# Nanobody replacements against a Syntrophothermus putative Se/S carrier protein

A histidine at the end of a helix marked this site on the putative Se/S carrier protein-like domain-containing protein from Syntrophothermus. Beside it lay a short loop and a second helix bearing both acidic and hydrophobic side chains. All complexes here were modelled, and every binding outcome was predicted from them rather than measured.

Target sequence: MEEVDWYVLFPNHHEGLRLYRKLQVHGISCTIAPTPRAVSCCCGISLVVPAEAVDEVKAVAETVQVKVEGIVPVAKRKQWKYRSS

Starting nanobody: QVQLQESGGGLVQAGGSLRLSCAASGSISSLNILGWYRQAPGKQRELVAVIVRGALDYADSVKGRFTISRDNAKNTVYLQMDSLRPEDTAVYYCNAYRFRGGSQQYWGQGTQVTVSS

Here is the predicted structure of the unmutated complex.
Amino acid sequence: MEEVDWYVLFPNHHEGLRLYRKLQVHGISCTIAPTPRAVSCCCGISLVVPAEAVDEVKAVAETVQVKVEGIVPVAKRKQWKYRSS
Amino acid sequence: QVQLQESGGGLVQAGGSLRLSCAASGSISSLNILGWYRQAPGKQRELVAVIVRGALDYADSVKGRFTISRDNAKNTVYLQMDSLRPEDTAVYYCNAYRFRGGSQQYWGQGTQVTVSS
């Protein structure tokens, strides 16, 4: 799946911020982002993580016992890439 | 394929110390996450300490009393437990993750730690 962002989804803000802090403690790249409208989750914040870190982030969440609703790819395609000349 | 074996558990009085060892059958340098969990009777298994990317982290209940470490040459992960309390009584499990070739989680069989008052 090319040109996607990987979104970690949470049941609430507390779980999302808890994982964010743990990932920062361990030097794992992640960005707080609004949950995409296409994803029907109860929490408005998500974490965007690099594709190569998805397995590690999932394992860290399990290890530190943070509840994760899912980790999903969301298309980030923009017409600007096809129009650059 | 990694097998984990804990040792060093036992009976100790409150205020005492124990050092748990977790020997791995393969190189621990190939393992991405190394950790210790514990499970007391009637309770869910809870994280005690973890190493991820060389950074250490601890459950709040053990901070300042427990220390996780690793010795790559001996393929061993340690949990030094000081100032033990009766509430630390549990079966302690070593845990590891490897991501290469699909995420693979490994558990030891556990070692009993009993802290008497």
């Amino acid at each position: 799946m090319e040109e996607v962002d990987w979104y970690v989804l949470f049941p609430n803000h507390h779980e999302g911020l808890r994982l964010y802090r743990k990932l920062q403690v361990h030097g794992i790249s992640c960005t707080i982002a609004p949950t995409p409208r296409a994803v029907s989750c109860c929490c408005g914040i998500s974490l965007v993580v690099p594709a190569e870190a998805v397995d590690e982030v999932k394992a860290v969440a399990e290890t530190v016992q943070v509840k994760v609703e899912g980790i999903v790819p969301v298309a980030k395609r923009k017409q600007w890439k096809y129009r650059s000349s | 394929q990694v097998q984990l074996q804990e040792s060093g558990g036992g009976l100790v009085q409150a205020g005492g110390s124990l050092r748990l060892s977790c020997a791995a059958s393969g190189s621990i340098s190939s393992l991405n996450i190394l950790g210790w969990y514990r499970q007391a009777p009637g309770k869910q298994r809870e994280l005690v300490a973890v190493i991820v990317r060389g950074a250490l982290d601890y459950a709040d209940s053990v901070k300042g009393r427990f220390t996780i470490s690793r010795d790559n040459a001996k393929n061993t992960v340690y949990l030094q437990m000081d100032s033990l309390r009766p509430e630390d009584t549990a079966v302690y499990y070593c845990n590891a993750y490897r991501f290469r070739g699909g995420s693979q989680q490994y558990w030891g069989q556990g070692t009993q730690v009993t802290v008497s008052s």

Residues were numbered sequentially along each chain, not by an antibody scheme. At the start, the binder's CDR2 met target His26 and its surroundings, while CDR1, CDR3 and the framework lay along target Asp55 to Gln65. Each trial was compared with the baseline, the best design up to that point.

## Trial 1: Arg53Gln + Phe99Tyr

Arg53Gln + Phe99Tyr was classified as reducing predicted affinity. In CDR2, Arg53 had formed a salt bridge with target Glu56, hydrogen-bonded to the Gly27 backbone and leaned on Ile28. In CDR3, Phe99 had covered target Asp55, Glu56 and Ala59. The variant could not be placed reliably. Glutamine's missing charge was a plausible cause, though the added tyrosine hydroxyl could also have mattered.

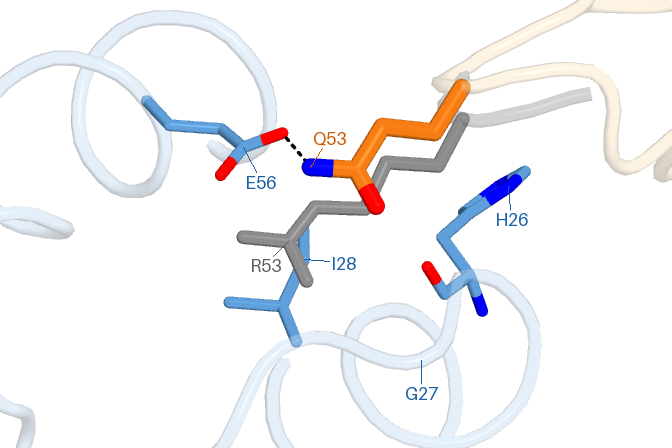
Arg53Gln, with the old side chain in gray, the new in orange, and target His26, Gly27, Ile28 and Glu56 in blue. Each close-up shows one of several predicted models, with close polar atoms joined by dashes; some don't hold up in repeat predictions, and the text doesn't count them.

## Trial 2: Ile33Leu + Ala55Ser

After Ile33Leu + Ala55Ser, the binder was predicted to hold far more loosely than the baseline. Ile33 in CDR1 had rested on target Ala59 and Val60, and Ala55 in CDR2 had met target His26 through close contact and a backbone hydrogen bond. No dependable complex emerged, so altered branching and added polarity both remained suspects.

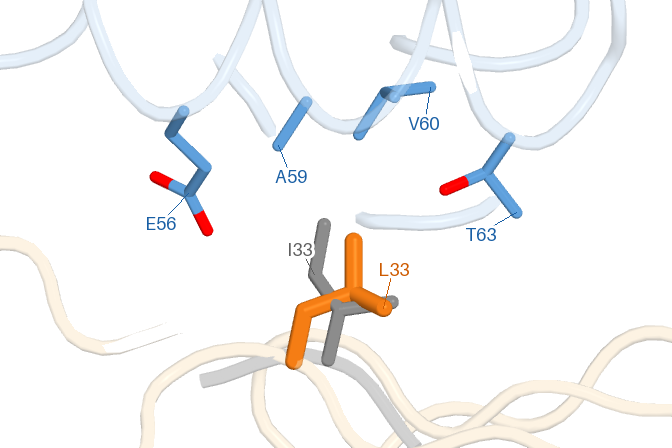
Ile33Leu near target Ala59, Val60 and Thr63.

## Trial 3: Val52Lys + Arg53Phe

Here Val52Lys + Arg53Phe lowered predicted binding sharply. Val52 in CDR2 had nestled against target His26 and Val60, hydrogen-bonding to His26 through the backbone. The variant's placement was uncertain. Introducing charge at that largely nonpolar spot, or removing the partner of target Glu56, could have been responsible.

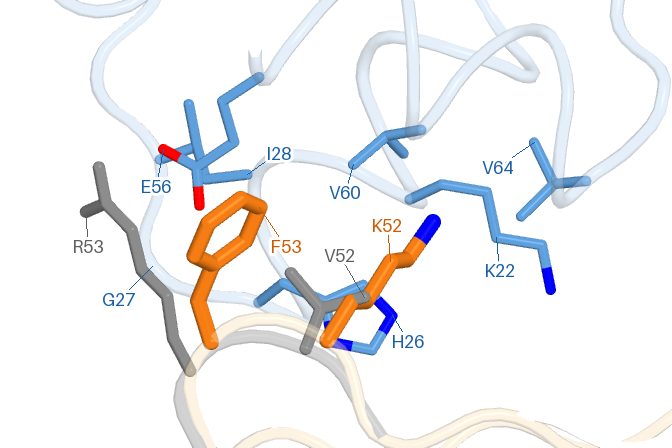
Val52Lys + Arg53Phe laid onto the earlier pose, near target His26, Glu56 and Val60.

## Trial 4: Val52Leu

Checked in silico, Val52Leu looked like a downgrade. Leucine kept the contacts with target His26 but lost Val60. Since both side chains are hydrophobic, valine's compact shape probably fitted better.

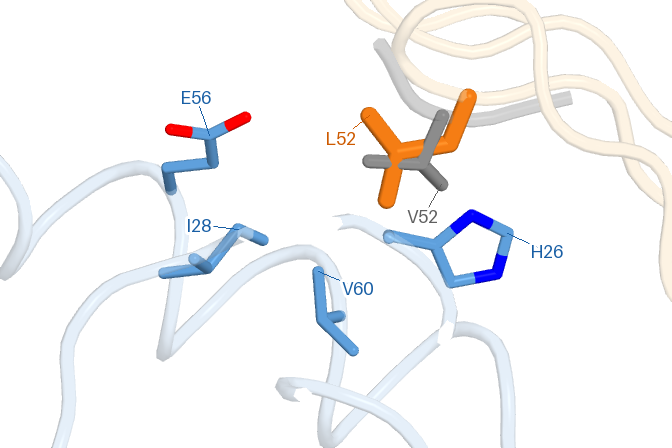
Val52Leu near target His26 and Val60.

## Trial 5: Ile33Trp

The Ile33Trp mutant was classed as strongly affinity-reducing in the model. It found no convincing pose, which suggested that an indole was too bulky for isoleucine's place against target Ala59 and Val60.

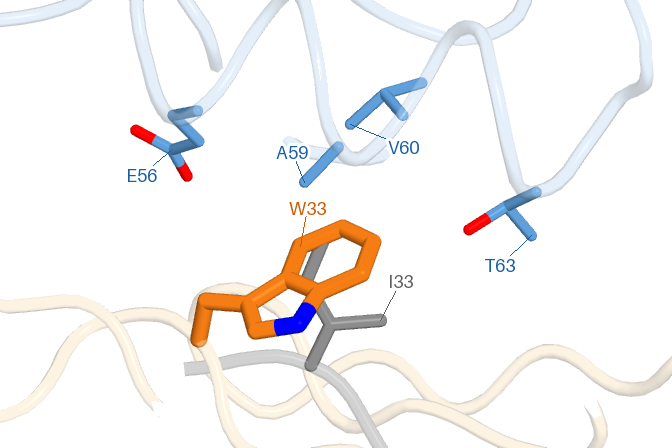
Ile33Trp near target Ala59 and Val60.

## Trial 6: Asp57Gln + Tyr97Trp

With Asp57Gln + Tyr97Trp, the predicted grip was much weaker than the baseline's. Asp57 in CDR2 had formed a salt bridge with target Lys22, which neutral glutamine cannot do. Tyr97 in CDR3 had touched target Ala59 and hydrogen-bonded to Glu62. With no trustworthy pose, lost charge and added bulk could not be separated.

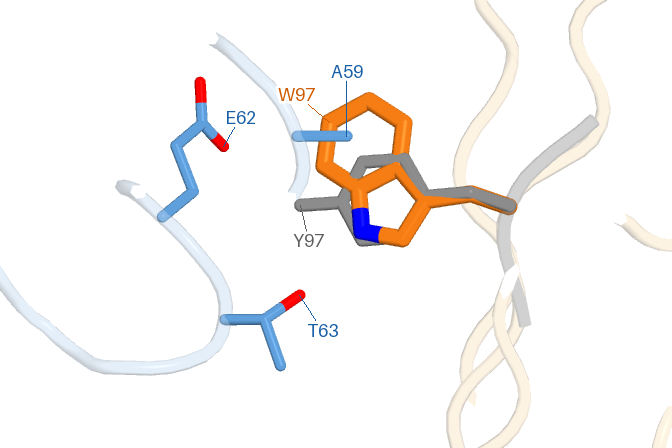
Tyr97Trp near target Ala59, Glu62 and Thr63.

## Trial 7: Ile33Leu + Leu56Arg

Ile33Leu + Leu56Arg lowered predicted binding. Leu33 retained target Ala59 and Val60 and reached Thr63. In CDR2, Leu56 had grazed target Val25 and His26, whereas arginine made no lasting contact. Framework Leu47 also lost its backbone hydrogen bond to target Gln65. These shifts did not single out a cause.

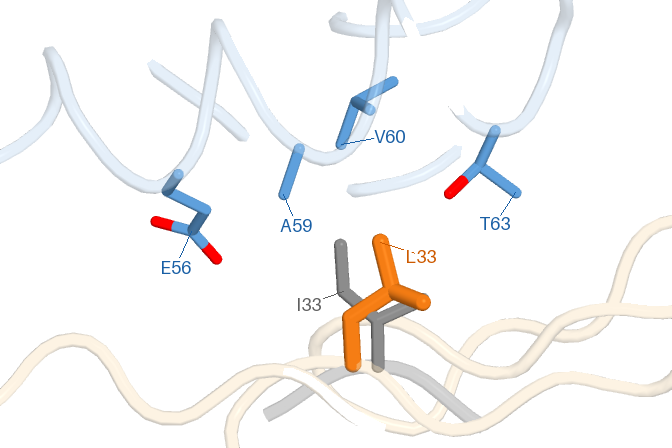
Ile33Leu beside target Ala59, Val60 and Thr63.

## Trial 8: Ser103Ile

In silico, Ser103Ile looked like an upgrade, and it entered the baseline. Serine in CDR3 had only brushed target Asp55, while isoleucine settled against Asp55 and Lys58. Charged side chains have nonpolar stems, and covering these probably helped. The gain came although binder Ile33 lost target Val60 and binder Leu47 lost its bond to target Gln65.

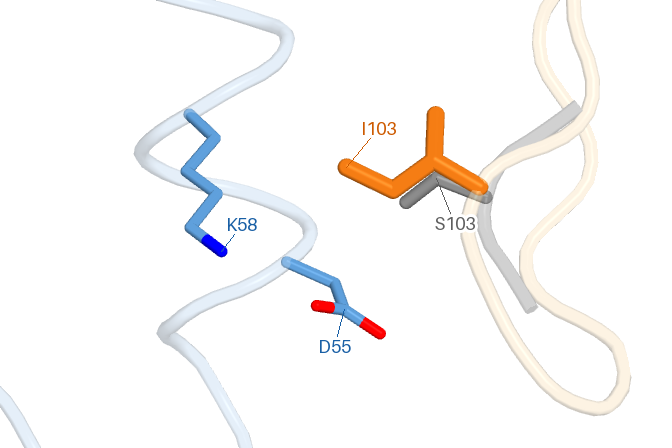
Ser103Ile near target Asp55 and Lys58.

## Trial 9: Val50Tyr + Ala55Trp

Val50Tyr + Ala55Trp was classified as greatly reducing predicted affinity. Val50 in CDR2 had touched target Thr63; tyrosine added Val64 and His26, hydrogen-bonding to the latter. Binder Ile33 regained target Val60. Trp55 still touched target His26 but lacked alanine's backbone hydrogen bond. The large rings may have crowded the histidine despite the extra contact.

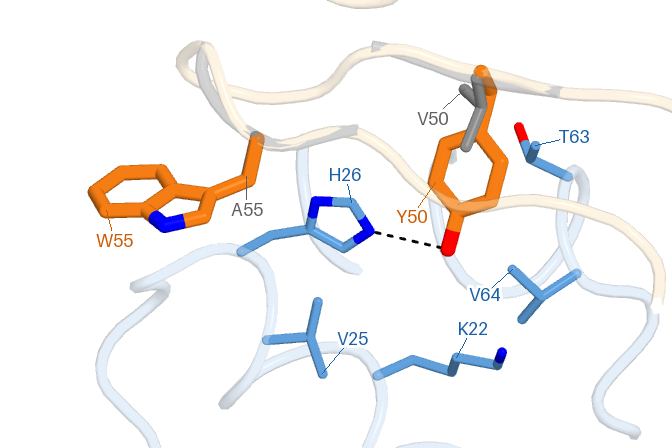
Val50Tyr + Ala55Trp near target His26, Thr63 and Val64.

## Trial 10: Arg53Tyr + Leu56Asn

After Arg53Tyr + Leu56Asn, the modelled hold was far looser than the baseline's, and the complex was poorly defined. Tyrosine could not replace arginine's charge opposite target Glu56. That seemed likelier to matter than Leu56's glancing contacts, although neither replacement was isolated.

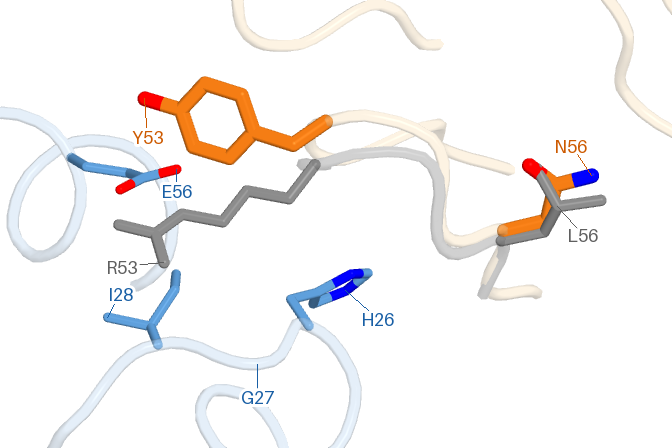
Arg53Tyr + Leu56Asn laid onto the earlier pose, near target His26, Gly27 and Glu56.

## Trial 11: Tyr97Lys + Gln104His

Here Tyr97Lys + Gln104His kept predicted binding about steady and was not adopted. Lys97 traded target Ala59 and Glu62 for a hydrogen bond to Thr63, while CDR3 position 104 stayed off the target. Binder Ile33 and Ile103 picked up target Val60 and Ala59, respectively, perhaps compensating.

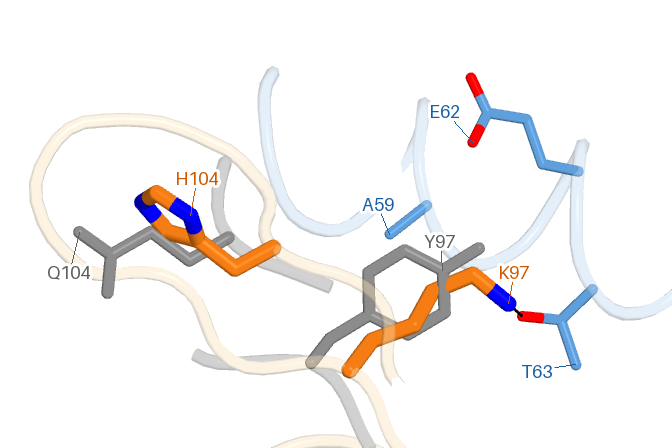
Tyr97Lys + Gln104His, with target Ala59, Glu62 and Thr63.

## Trial 12: Val52His + Asp57Leu

Checked computationally, Val52His + Asp57Leu looked like a major downgrade. No reliable arrangement was found. A polar ring replaced the valine beside target His26 and Val60, and leucine removed the charge facing target Lys22; either might have sufficed.

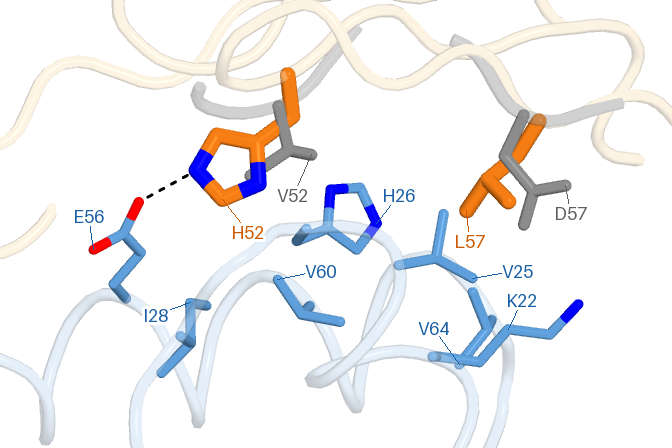
Val52His + Asp57Leu near target Lys22, His26 and Val60.

## Trial 13: Val52Thr + Ala55Thr

The Val52Thr + Ala55Thr mutant was classed as sharply reducing predicted affinity. Its binding geometry was unresolved. Threonine is about valine's size but larger than alanine, so polarity at either position, or bulk at 55, may have disturbed the fit around target His26.

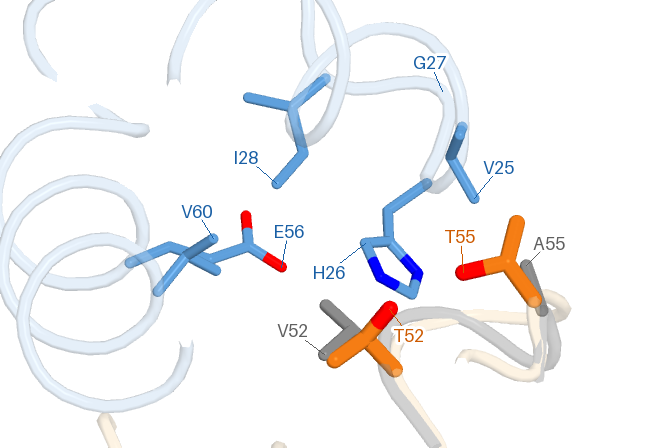
Val52Thr + Ala55Thr laid onto the earlier pose, near target Val25, His26 and Val60.

## Trial 14: Tyr97Lys

With Tyr97Lys alone, the binder was expected to hold about as tightly as the baseline, which stood. Lysine kept target Ala59 and hydrogen-bonded to Thr63 instead of Glu62. The extra Ile33 and Ile103 contacts of trial 11 returned. Apparently neither the ring nor its bond to Glu62 was essential.

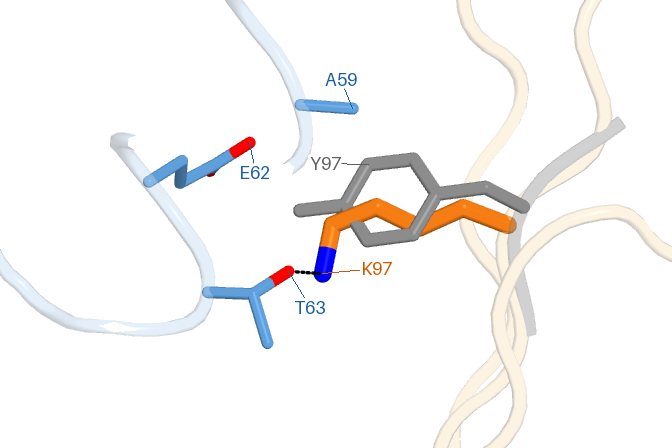
Tyr97Lys near target Ala59, Glu62 and Thr63.

## Trial 15: Leu31Phe + Ile103Ser

Leu31Phe + Ile103Ser lowered computed binding. CDR1 position 31 had no steady contact before or after. Ser103 gave up target Asp55 and Lys58 and only skimmed Ala59. Binder Ile33 and Leu47 recovered the contacts lost in trial 8, but the result again pointed to isoleucine's value at 103.

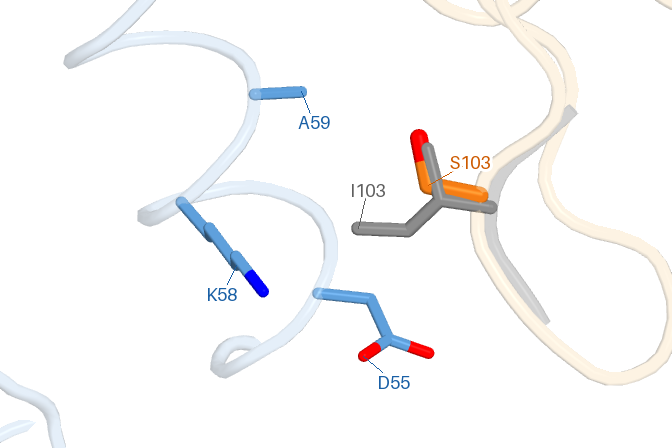
Ile103Ser near target Asp55, Lys58 and Ala59.

## Trial 16: Phe99Leu + Gln104His

In the model, Phe99Leu + Gln104His looked like an upgrade, and both replacements joined the baseline. Leu99 kept target Asp55 and Glu56 but released Ala59, while binder Ile33 regained target Val60. His104 remained off the target. The smaller leucine may have eased the fit along the helix, but neither replacement was tested alone.

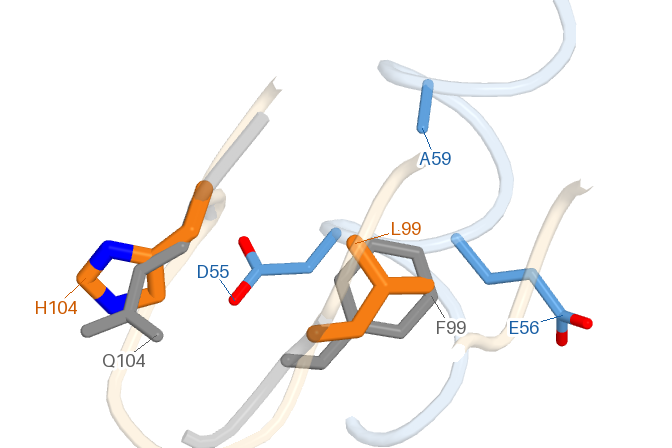
Phe99Leu + Gln104His, with target Asp55, Glu56 and Ala59.

## Trial 17: Tyr97Lys + Arg100Ser

Tyr97Lys + Arg100Ser was classified as roughly neutral for predicted affinity and was set aside. Lys97 lay against target Ala59 and Glu62, again moving the hydrogen bond to Thr63. CDR3 position 100 had no persistent contact with either side chain, consistent with the small effect.

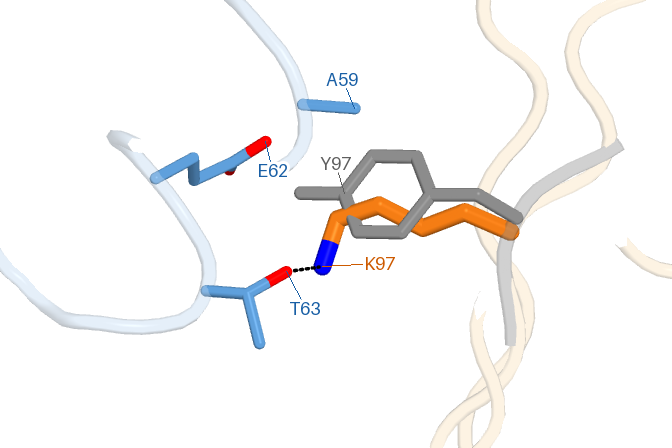
Tyr97Lys beside target Ala59, Glu62 and Thr63.

## Trial 18: Val52Phe

After Val52Phe, the predicted hold was far weaker than the baseline's. Phenylalanine kept valine's contacts and added target Ile28 and Glu56, while binder Leu99 reached target Ala59. However, binder Ile33 lost target Val60, and binder Ala55 lost its backbone hydrogen bond to target His26. The ring probably wedged its neighbours out of place.

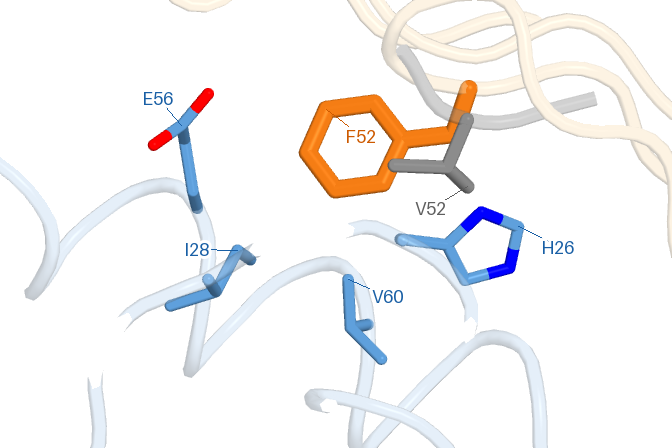
Val52Phe near target His26, Ile28, Glu56 and Val60.

## What this target wanted

The best design, from trial 16, carried Phe99Leu + Ser103Ile + Gln104His. It was predicted to bind far better than the start, with a confidently modelled interface.

Final nanobody: QVQLQESGGGLVQAGGSLRLSCAASGSISSLNILGWYRQAPGKQRELVAVIVRGALDYADSVKGRFTISRDNAKNTVYLQMDSLRPEDTAVYYCNAYRLRGGIHQYWGQGTQVTVSS

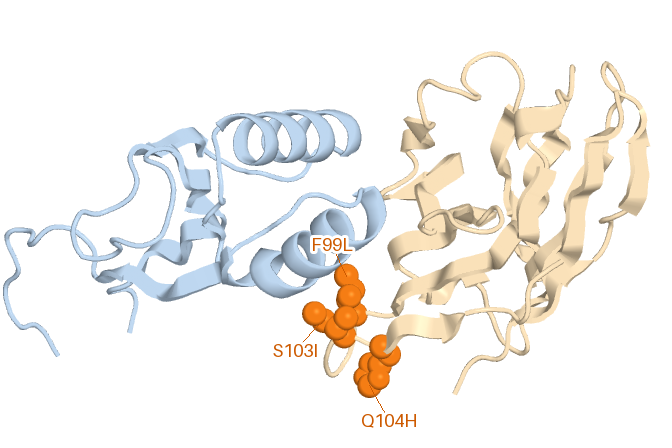
The whole final complex, with the target pale blue, the binder pale orange and the changed side chains as orange spheres.

The predictions favored small, nonpolar binder residues around target His26 (Val52 and Ala55) and Ile33 against target Ala59 and Val60. They also favored keeping positive Arg53 opposite target Glu56 and negative Asp57 opposite target Lys22, although these two and Ala55 were only changed in pairs. Binder Tyr37, Leu47 and Val50 continued to cover target Thr63, and binder Arg45 kept its backbone bond to target Gln65.

Predicted gains came in CDR3, with aliphatic Ile103 over target Asp55 and Lys58 and, less certainly, Leu99 over target Asp55 and Glu56. Binder position 97 accepted tyrosine or lysine. The changes to avoid were extra bulk at binder positions 33 and 52 and, on paired evidence, large rings or hydroxyls crowding target His26 and the loss of either salt bridge. More contact alone did not make a design better.